Biochemist: The target is 6-carboxy-5,6,7,8-tetrahydropterin synthase from Alphaproteobacteria, possibly just one domain of it, and the binder is an 84-residue minibinder.

The target sequence is MKKIISKNFYFEAAHKLESSVNEKNNNVHGHSYFVEIAILDLNSNIEKTGYILDFNLFNLEIKNIKNCLDHSYLNDITGLENPTLENIGVYIYKKLKERKLNVCRIVVKRKSCGESFYLEI

The starting binder is QGLPGFSEEEVDYLIKKYAKEFRKAIKDFFDDMREEYQADEIEDDDEFEKYDRAIEKDFAKFHKKLMKKLRKKDEAAGGGFPNN

Backbone model:
Amino acid sequence: MKKIISKNFYFEAAHKLESSVNEKNNNVHGHSYFVEIAILDLNSNIEKTGYILDFNLFNLEIKNIKNCLDHSYLNDITGLENPTLENIGVYIYKKLKERKLNVCRIVVKRKSCGESFYLEI
Amino acid sequence: QGLPGFSEEEVDYLIKKYAKEFRKAIKDFFDDMREEYQADEIEDDDEFEKYDRAIEKDFAKFHKKLMKKLRKKDEAAGGGFPNN
């Protein structure tokens, strides 16, 4: 049985996507992004503490991620020079892994465009 | 489509040369949008989708005005993109 907690948040940011085919992109776009982060109980923490992760600590980690991304030009962020939905999702995953969180899912969406990226472990 | 009258190279040049002003203008735009729409209090998907559409539309207008402003500033300072 997998036991998971999750939180979601949104942030707003601007980006310029590189042309990946034959067309250069000279326009910066602004979006609001929806993010879901899910944490898996790998170490039987529920039995020891009653928590997979304290939601206050989870909120703090989310605040740190949001401070990196919110109201920014994503292309200026090291590791997000090409800020596709996929790369944003992987960036968030890597940041949380550096914090030793047992991340099992990242979801990133541009809801106005109906676009979603899912990373599942 | 994109930004009429600007090449990708000129946009990249202006963003890099005026990076501080560009980042502040972006931050101010989003601060204003979040306040106007009370975005921190959005709870349902339909309202969030409307907010994102408004950002997308208004940002396009803002970006055009910002690039024109930065081009004028660069020209007044003796810049000019044709060589770099």

What does the site look like?

Structural biologist: It spans the target's strand residues Y10 to A14 and H29 to S32, loop residues including K16, N25 to V28 and D70 to Y73, and helical residues such as D76 and S112. The binder meets it with two helices and an N-terminal loop. Every structure and binding effect here is computed, not measured.

Biochemist: With the starting design as the current lead, what does F59W in the binder's helix 2 do?

Structural biologist: It is predicted to weaken binding. Like phenylalanine, tryptophan lies against the target's A14, V28, H29 and G30, and it adds a hydrogen bond to the V28 backbone. The contacts don't explain the loss, though the larger ring may fit this surface less comfortably.

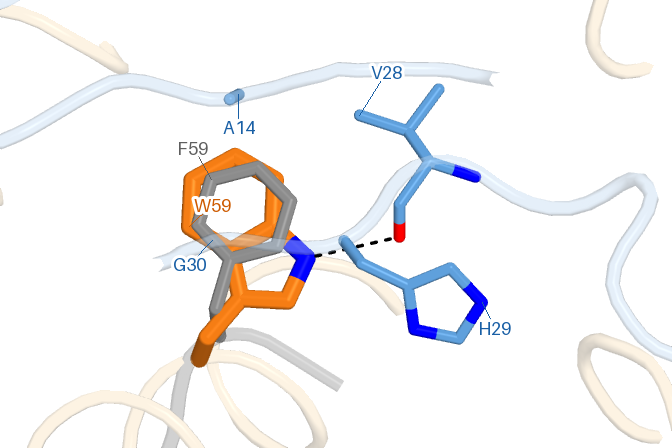
F59W beside the target's A14, V28, H29 and G30, with the old side chain gray, the new one orange and target residues blue. Dashes in these pictures mark polar contacts in a single prediction; the text goes by what most predictions agree on, which may be fewer bonds.

Biochemist: What about G2N, in the N-terminal loop?

Structural biologist: It is predicted to be tolerated, with no gain. Glycine only grazes the target's N26 and N27, and asparagine merely brushes those and K24.

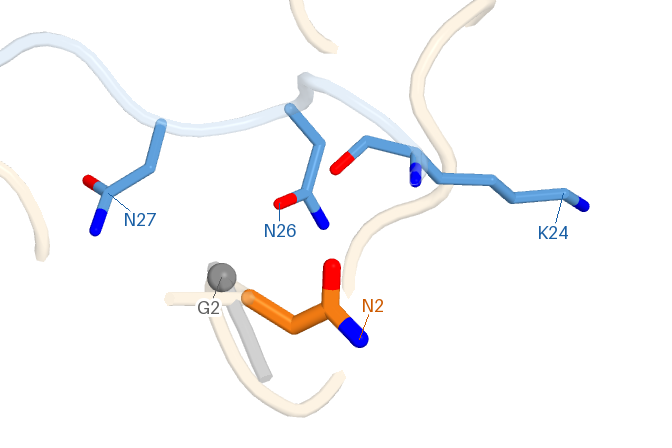
G2N near the target's K24, N26 and N27.

Biochemist: And D12W, in helix 1?

Structural biologist: The modelled interaction stays about the same. A salt bridge to the target's K16 gives way to a ring resting against that lysine. Either the packing compensates or the bridge contributes little.

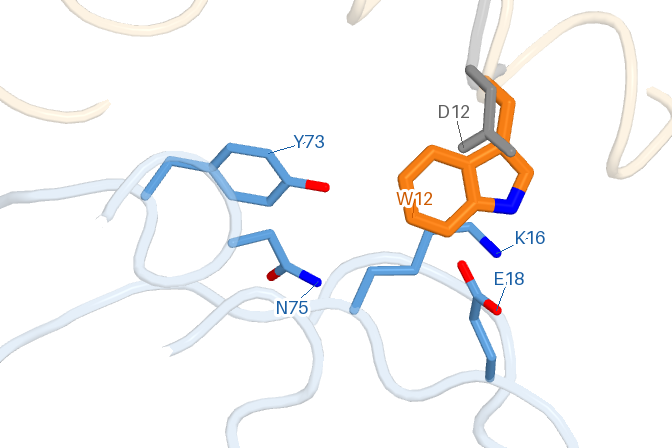
D12W with the target's K16, E18, Y73 and N75.

Biochemist: How does E8V fare, in the same helix?

Structural biologist: It is predicted to be harmless. Valine keeps the glutamate's contact with the target's N26 but cannot form its salt bridge to K16, so that pairing appears dispensable.

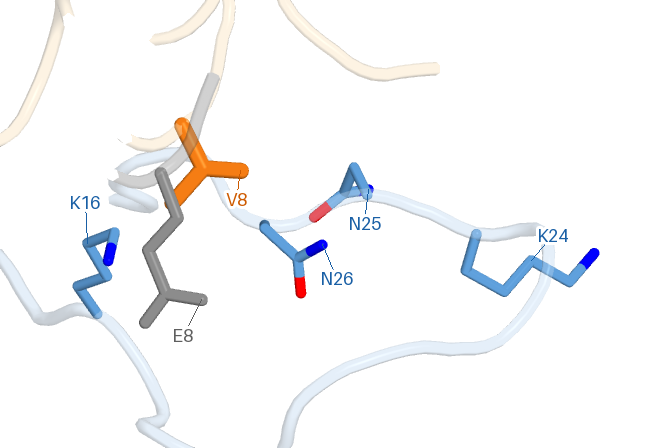
E8V with the target's K16, K24, N25 and N26.

Biochemist: What if the charge at 12 is reversed, with D12K?

Structural biologist: The mutant is about as likely to bind, by the model. The salt bridge becomes a pair of nearby positive charges, with no evident penalty. Flexible lysines can probably avoid each other, and the charge here seems to matter little.

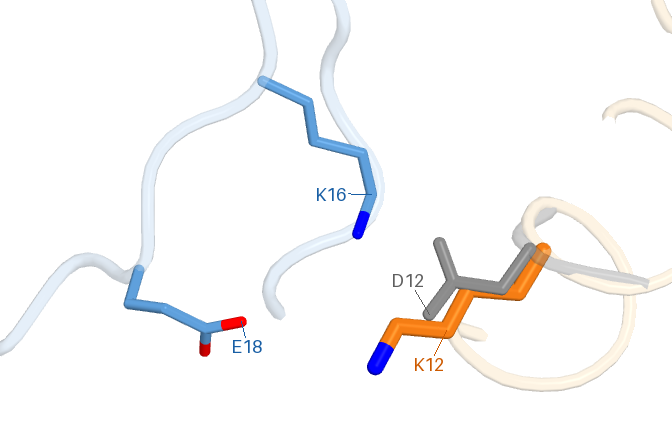
D12K near the target's K16 and E18.

Biochemist: And D40S, in the loop between the helices?

Structural biologist: Predicted binding is essentially unchanged. Neither aspartate nor serine makes a lasting contact with the target, which fits a position outside the interface.

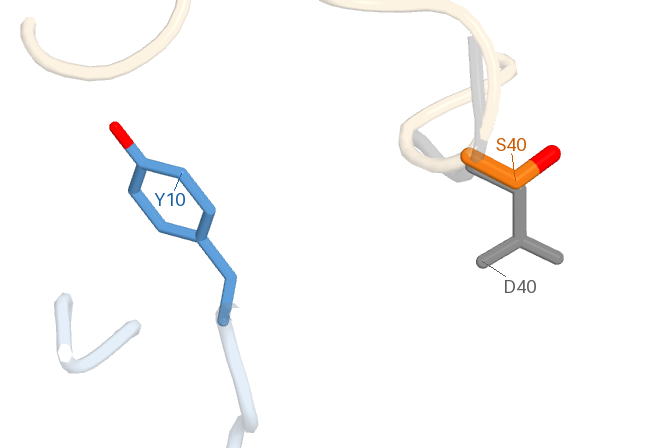
D40S shown with the target's Y10.

Biochemist: What happens with H63Y, in helix 2?

Structural biologist: The modelled interaction gets stronger, and this mutant becomes the current lead. Histidine sits against the target's N27 and V28 and hydrogen-bonds to the V28 backbone. Tyrosine keeps that packing but bonds to the N26 backbone instead, while the binder's E8 loses contact with N26. The longer aromatic side chain plausibly suits this loop, covering it while reaching a backbone partner with its hydroxyl.

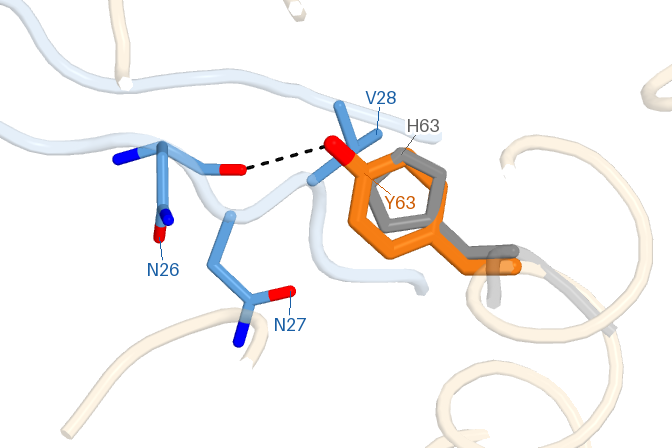
H63Y beside the target's N26, N27 and V28.

Biochemist: With Y63 carried forward, what does D52H do?

Structural biologist: It is predicted to be tolerated, without improving on the current lead. In helix 2, aspartate hydrogen-bonds to the target's S32 and S112. Histidine gives up S112, still bonds to S32 and leans against Y10. That looks like an even trade, so a negative charge seems unnecessary.

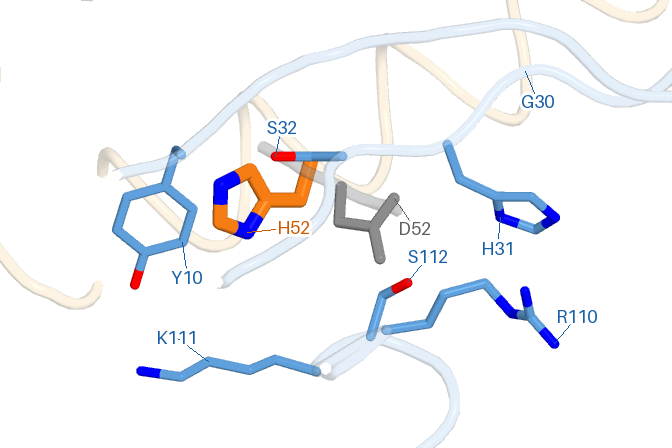
D52H with the target's Y10, G30, H31, S32, R110, K111 and S112.

Biochemist: And F30Y, in helix 1?

Structural biologist: It is predicted to be severely damaging. Phenylalanine nestles among the target's E12, A13, A14 and H71. Tyrosine adds hydrogen bonds to the backbone of A13 and H31 but loses A14, and the binder's I55 loses the target's G30 and H31. I infer that making room for the hydroxyl disturbs a snug fit, at a cost the new bonds cannot repay.

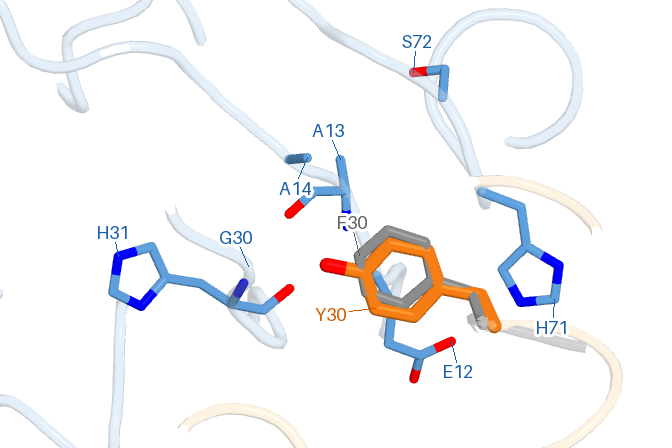
F30Y among the target's E12, A13, A14, G30, H31, H71 and S72.

Biochemist: What does Y63R do?

Structural biologist: The mutant is far less likely to bind, by the model. Tyrosine engages the target's N26, N27 and V28, but with arginine the binder cannot be placed reliably, so its contacts are unknown. Histidine and tyrosine both offer a ring, which a flexible, charged chain may be unable to replace.

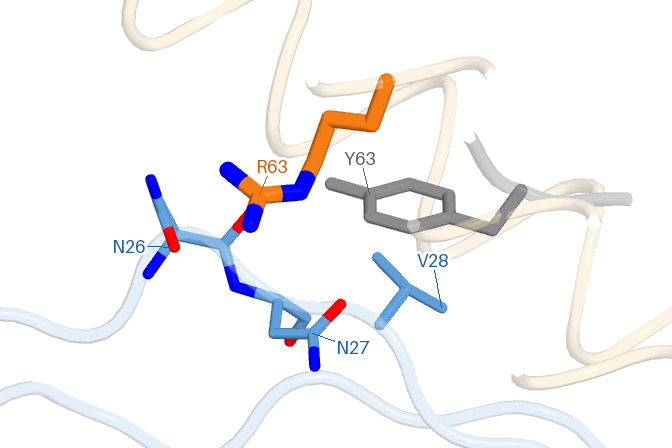
Y63R laid onto the earlier design's pose, beside the target's N26, N27 and V28.

Biochemist: How about F22E, in helix 1?

Structural biologist: It is predicted to be harmful. Phenylalanine rests against the target's V28 and Y73, whereas glutamate finds no stable partner. The binder's Y63 also loses its bond to the N26 backbone. A carboxylate is presumably a poor match for this hydrophobic patch.

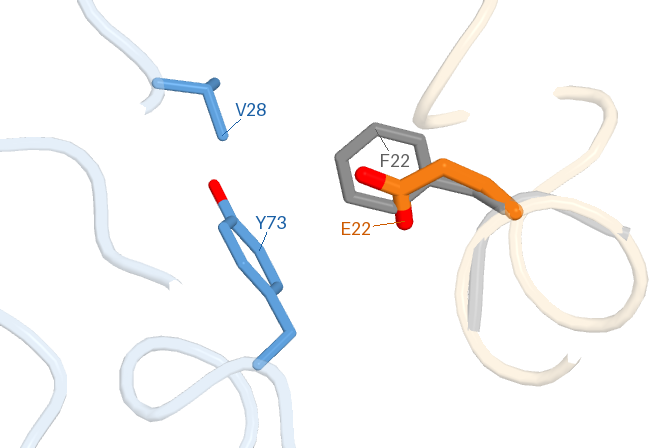
F22E with the target's V28 and Y73.

Biochemist: And F48I, in helix 2?

Structural biologist: The modelled interaction holds steady. Isoleucine touches the target's Y10 just as phenylalanine does, suggesting that this contact needs no aromatic ring.

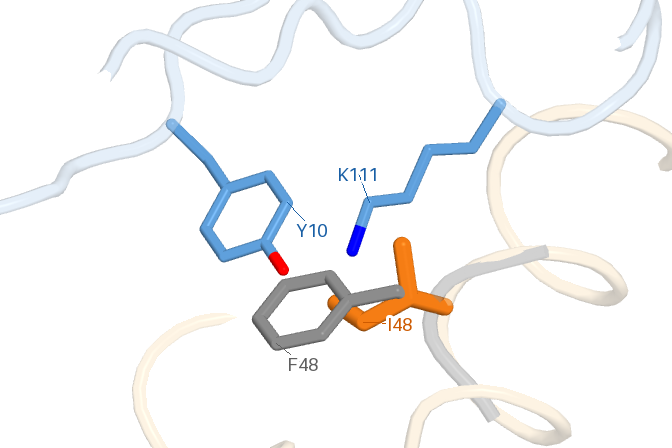
F48I near the target's Y10 and K111.

Biochemist: What comes of R34S, in helix 1?

Structural biologist: It is predicted to be harmless. Arginine forms salt bridges with the target's E12 and D70 and both hydrogen-bonds to and lies against H71, while serine only skims H71. Losing the repulsion from the target's nearby K66 may offset some of this, but the contacts don't fully explain the tolerance.

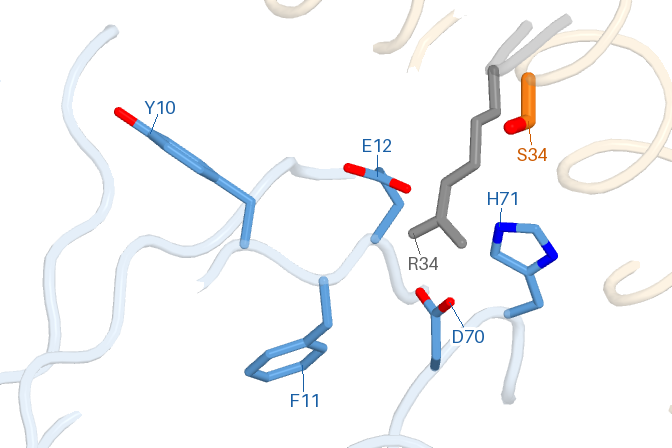
R34S with the target's Y10, F11, E12, D70 and H71.

Biochemist: What does F59W do now that Y63 is present?

Structural biologist: Again it is predicted to weaken binding. Tryptophan keeps the target's A14, V28, H29 and G30 and adds the V28 backbone bond, and this time the binder's I55 loses the target's E12 and G30. Crowding is a possible cause. In both backgrounds, the extra hydrogen bond fails to make up for replacing phenylalanine.

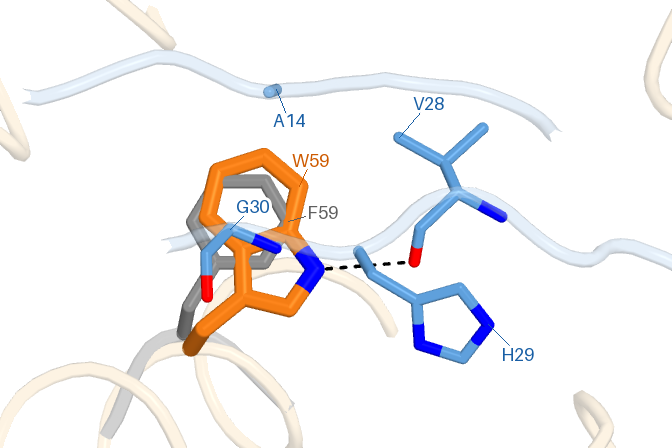
F59W in the Y63 background, beside the target's A14, V28, H29 and G30.

Biochemist: And F48R?

Structural biologist: It is predicted to be advantageous, and the mutant becomes the current lead. Arginine touches the target's Y10, as phenylalanine and isoleucine do, while the binder's D52 and I55 lose packing with the target's S112 and G30, respectively. These contacts don't account for the gain. Arginine can lie along an aromatic ring while keeping its charge hydrated, which might suit this spot, but that is conjecture.

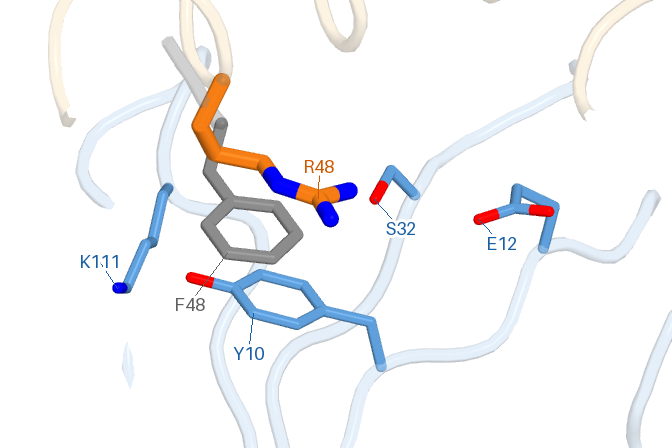
F48R with the target's Y10, E12, S32 and K111.

Biochemist: With H63Y+F48R in place, what does E56D do?

Structural biologist: It is predicted to be tolerated, with no advantage. This helix 2 residue hydrogen-bonds to the target's H31 and S112 at either length. Aspartate loses the packing against H31, which apparently matters little.

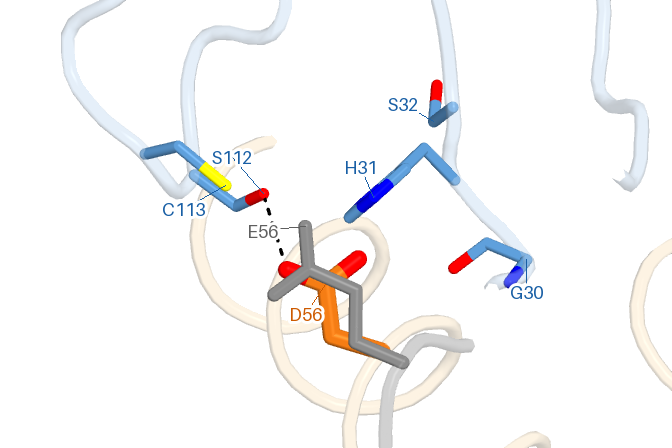
E56D with the target's G30, H31, S32, S112 and C113.

Biochemist: What about I26L, in helix 1?

Structural biologist: The modelled interaction gets weaker. Both isomers contact the target's A14 and Y73, although the binder's R23 no longer rests against the target's D76. The contacts say little about why, but isoleucine branches closer to the backbone and may fill this space better.

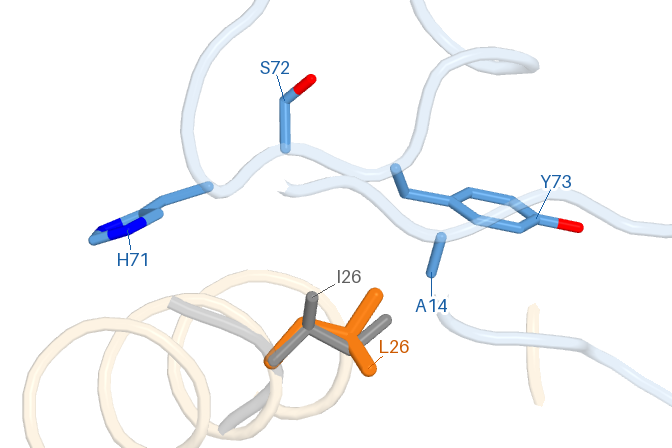
I26L with the target's A14, H71, S72 and Y73.

Biochemist: And G2L?

Structural biologist: Predicted binding is much the same. Leucine settles against the target's N26, which glycine only grazes, yet brings no benefit. Together with asparagine, this suggests a permissive position.

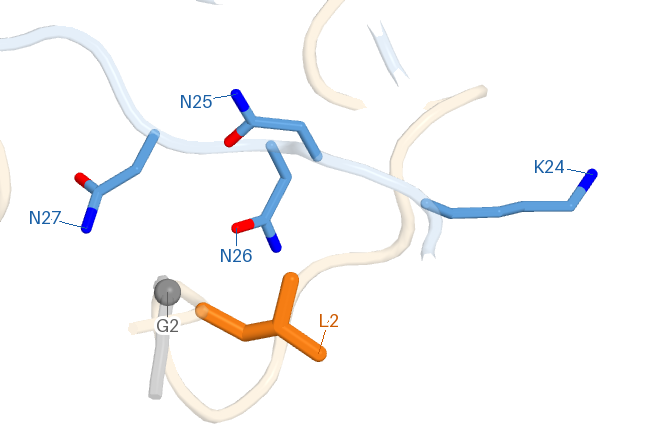
G2L near the target's K24, N25, N26 and N27.

Biochemist: Which design comes out best overall?

Structural biologist: The one carrying H63Y+F48R. It is far more likely to bind than the starting design, by the model, and its interface is predicted with confidence.

Its sequence is QGLPGFSEEEVDYLIKKYAKEFRKAIKDFFDDMREEYQADEIEDDDEREKYDRAIEKDFAKFYKKLMKKLRKKDEAAGGGFPNN

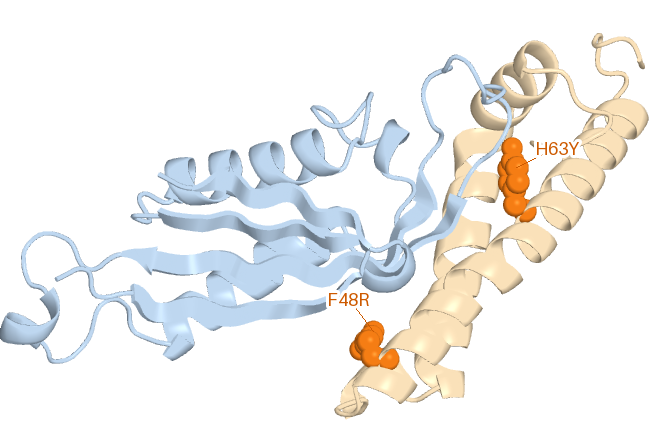
The final complex, with the target pale blue, the binder pale orange and the side chains that differ from the start as orange spheres.

Biochemist: So what does this target want from a binder?

Structural biologist: The predictions favor a closely fitted hydrophobic core. The binder's F22 and I26 cover the target's V28, Y73 and A14, F30 sits by E12 to A14 and H71, and F59 lies over A14 and V28 to G30. Beside that core, they favor tyrosine at binder position 63, reaching the target's N26 backbone, and arginine at 48, against the target's Y10.

Binder positions 2, 8, 12, 34, 40, 52 and 56 accept the individual mutations tried, even where salt bridges disappear. The predictions argue against enlarging the rings at 30 or 59, swapping isoleucine for leucine at 26, and putting glutamate at 22 or arginine at 63. On this surface, preserving the shape of the core appears to count for more than adding a hydrogen bond.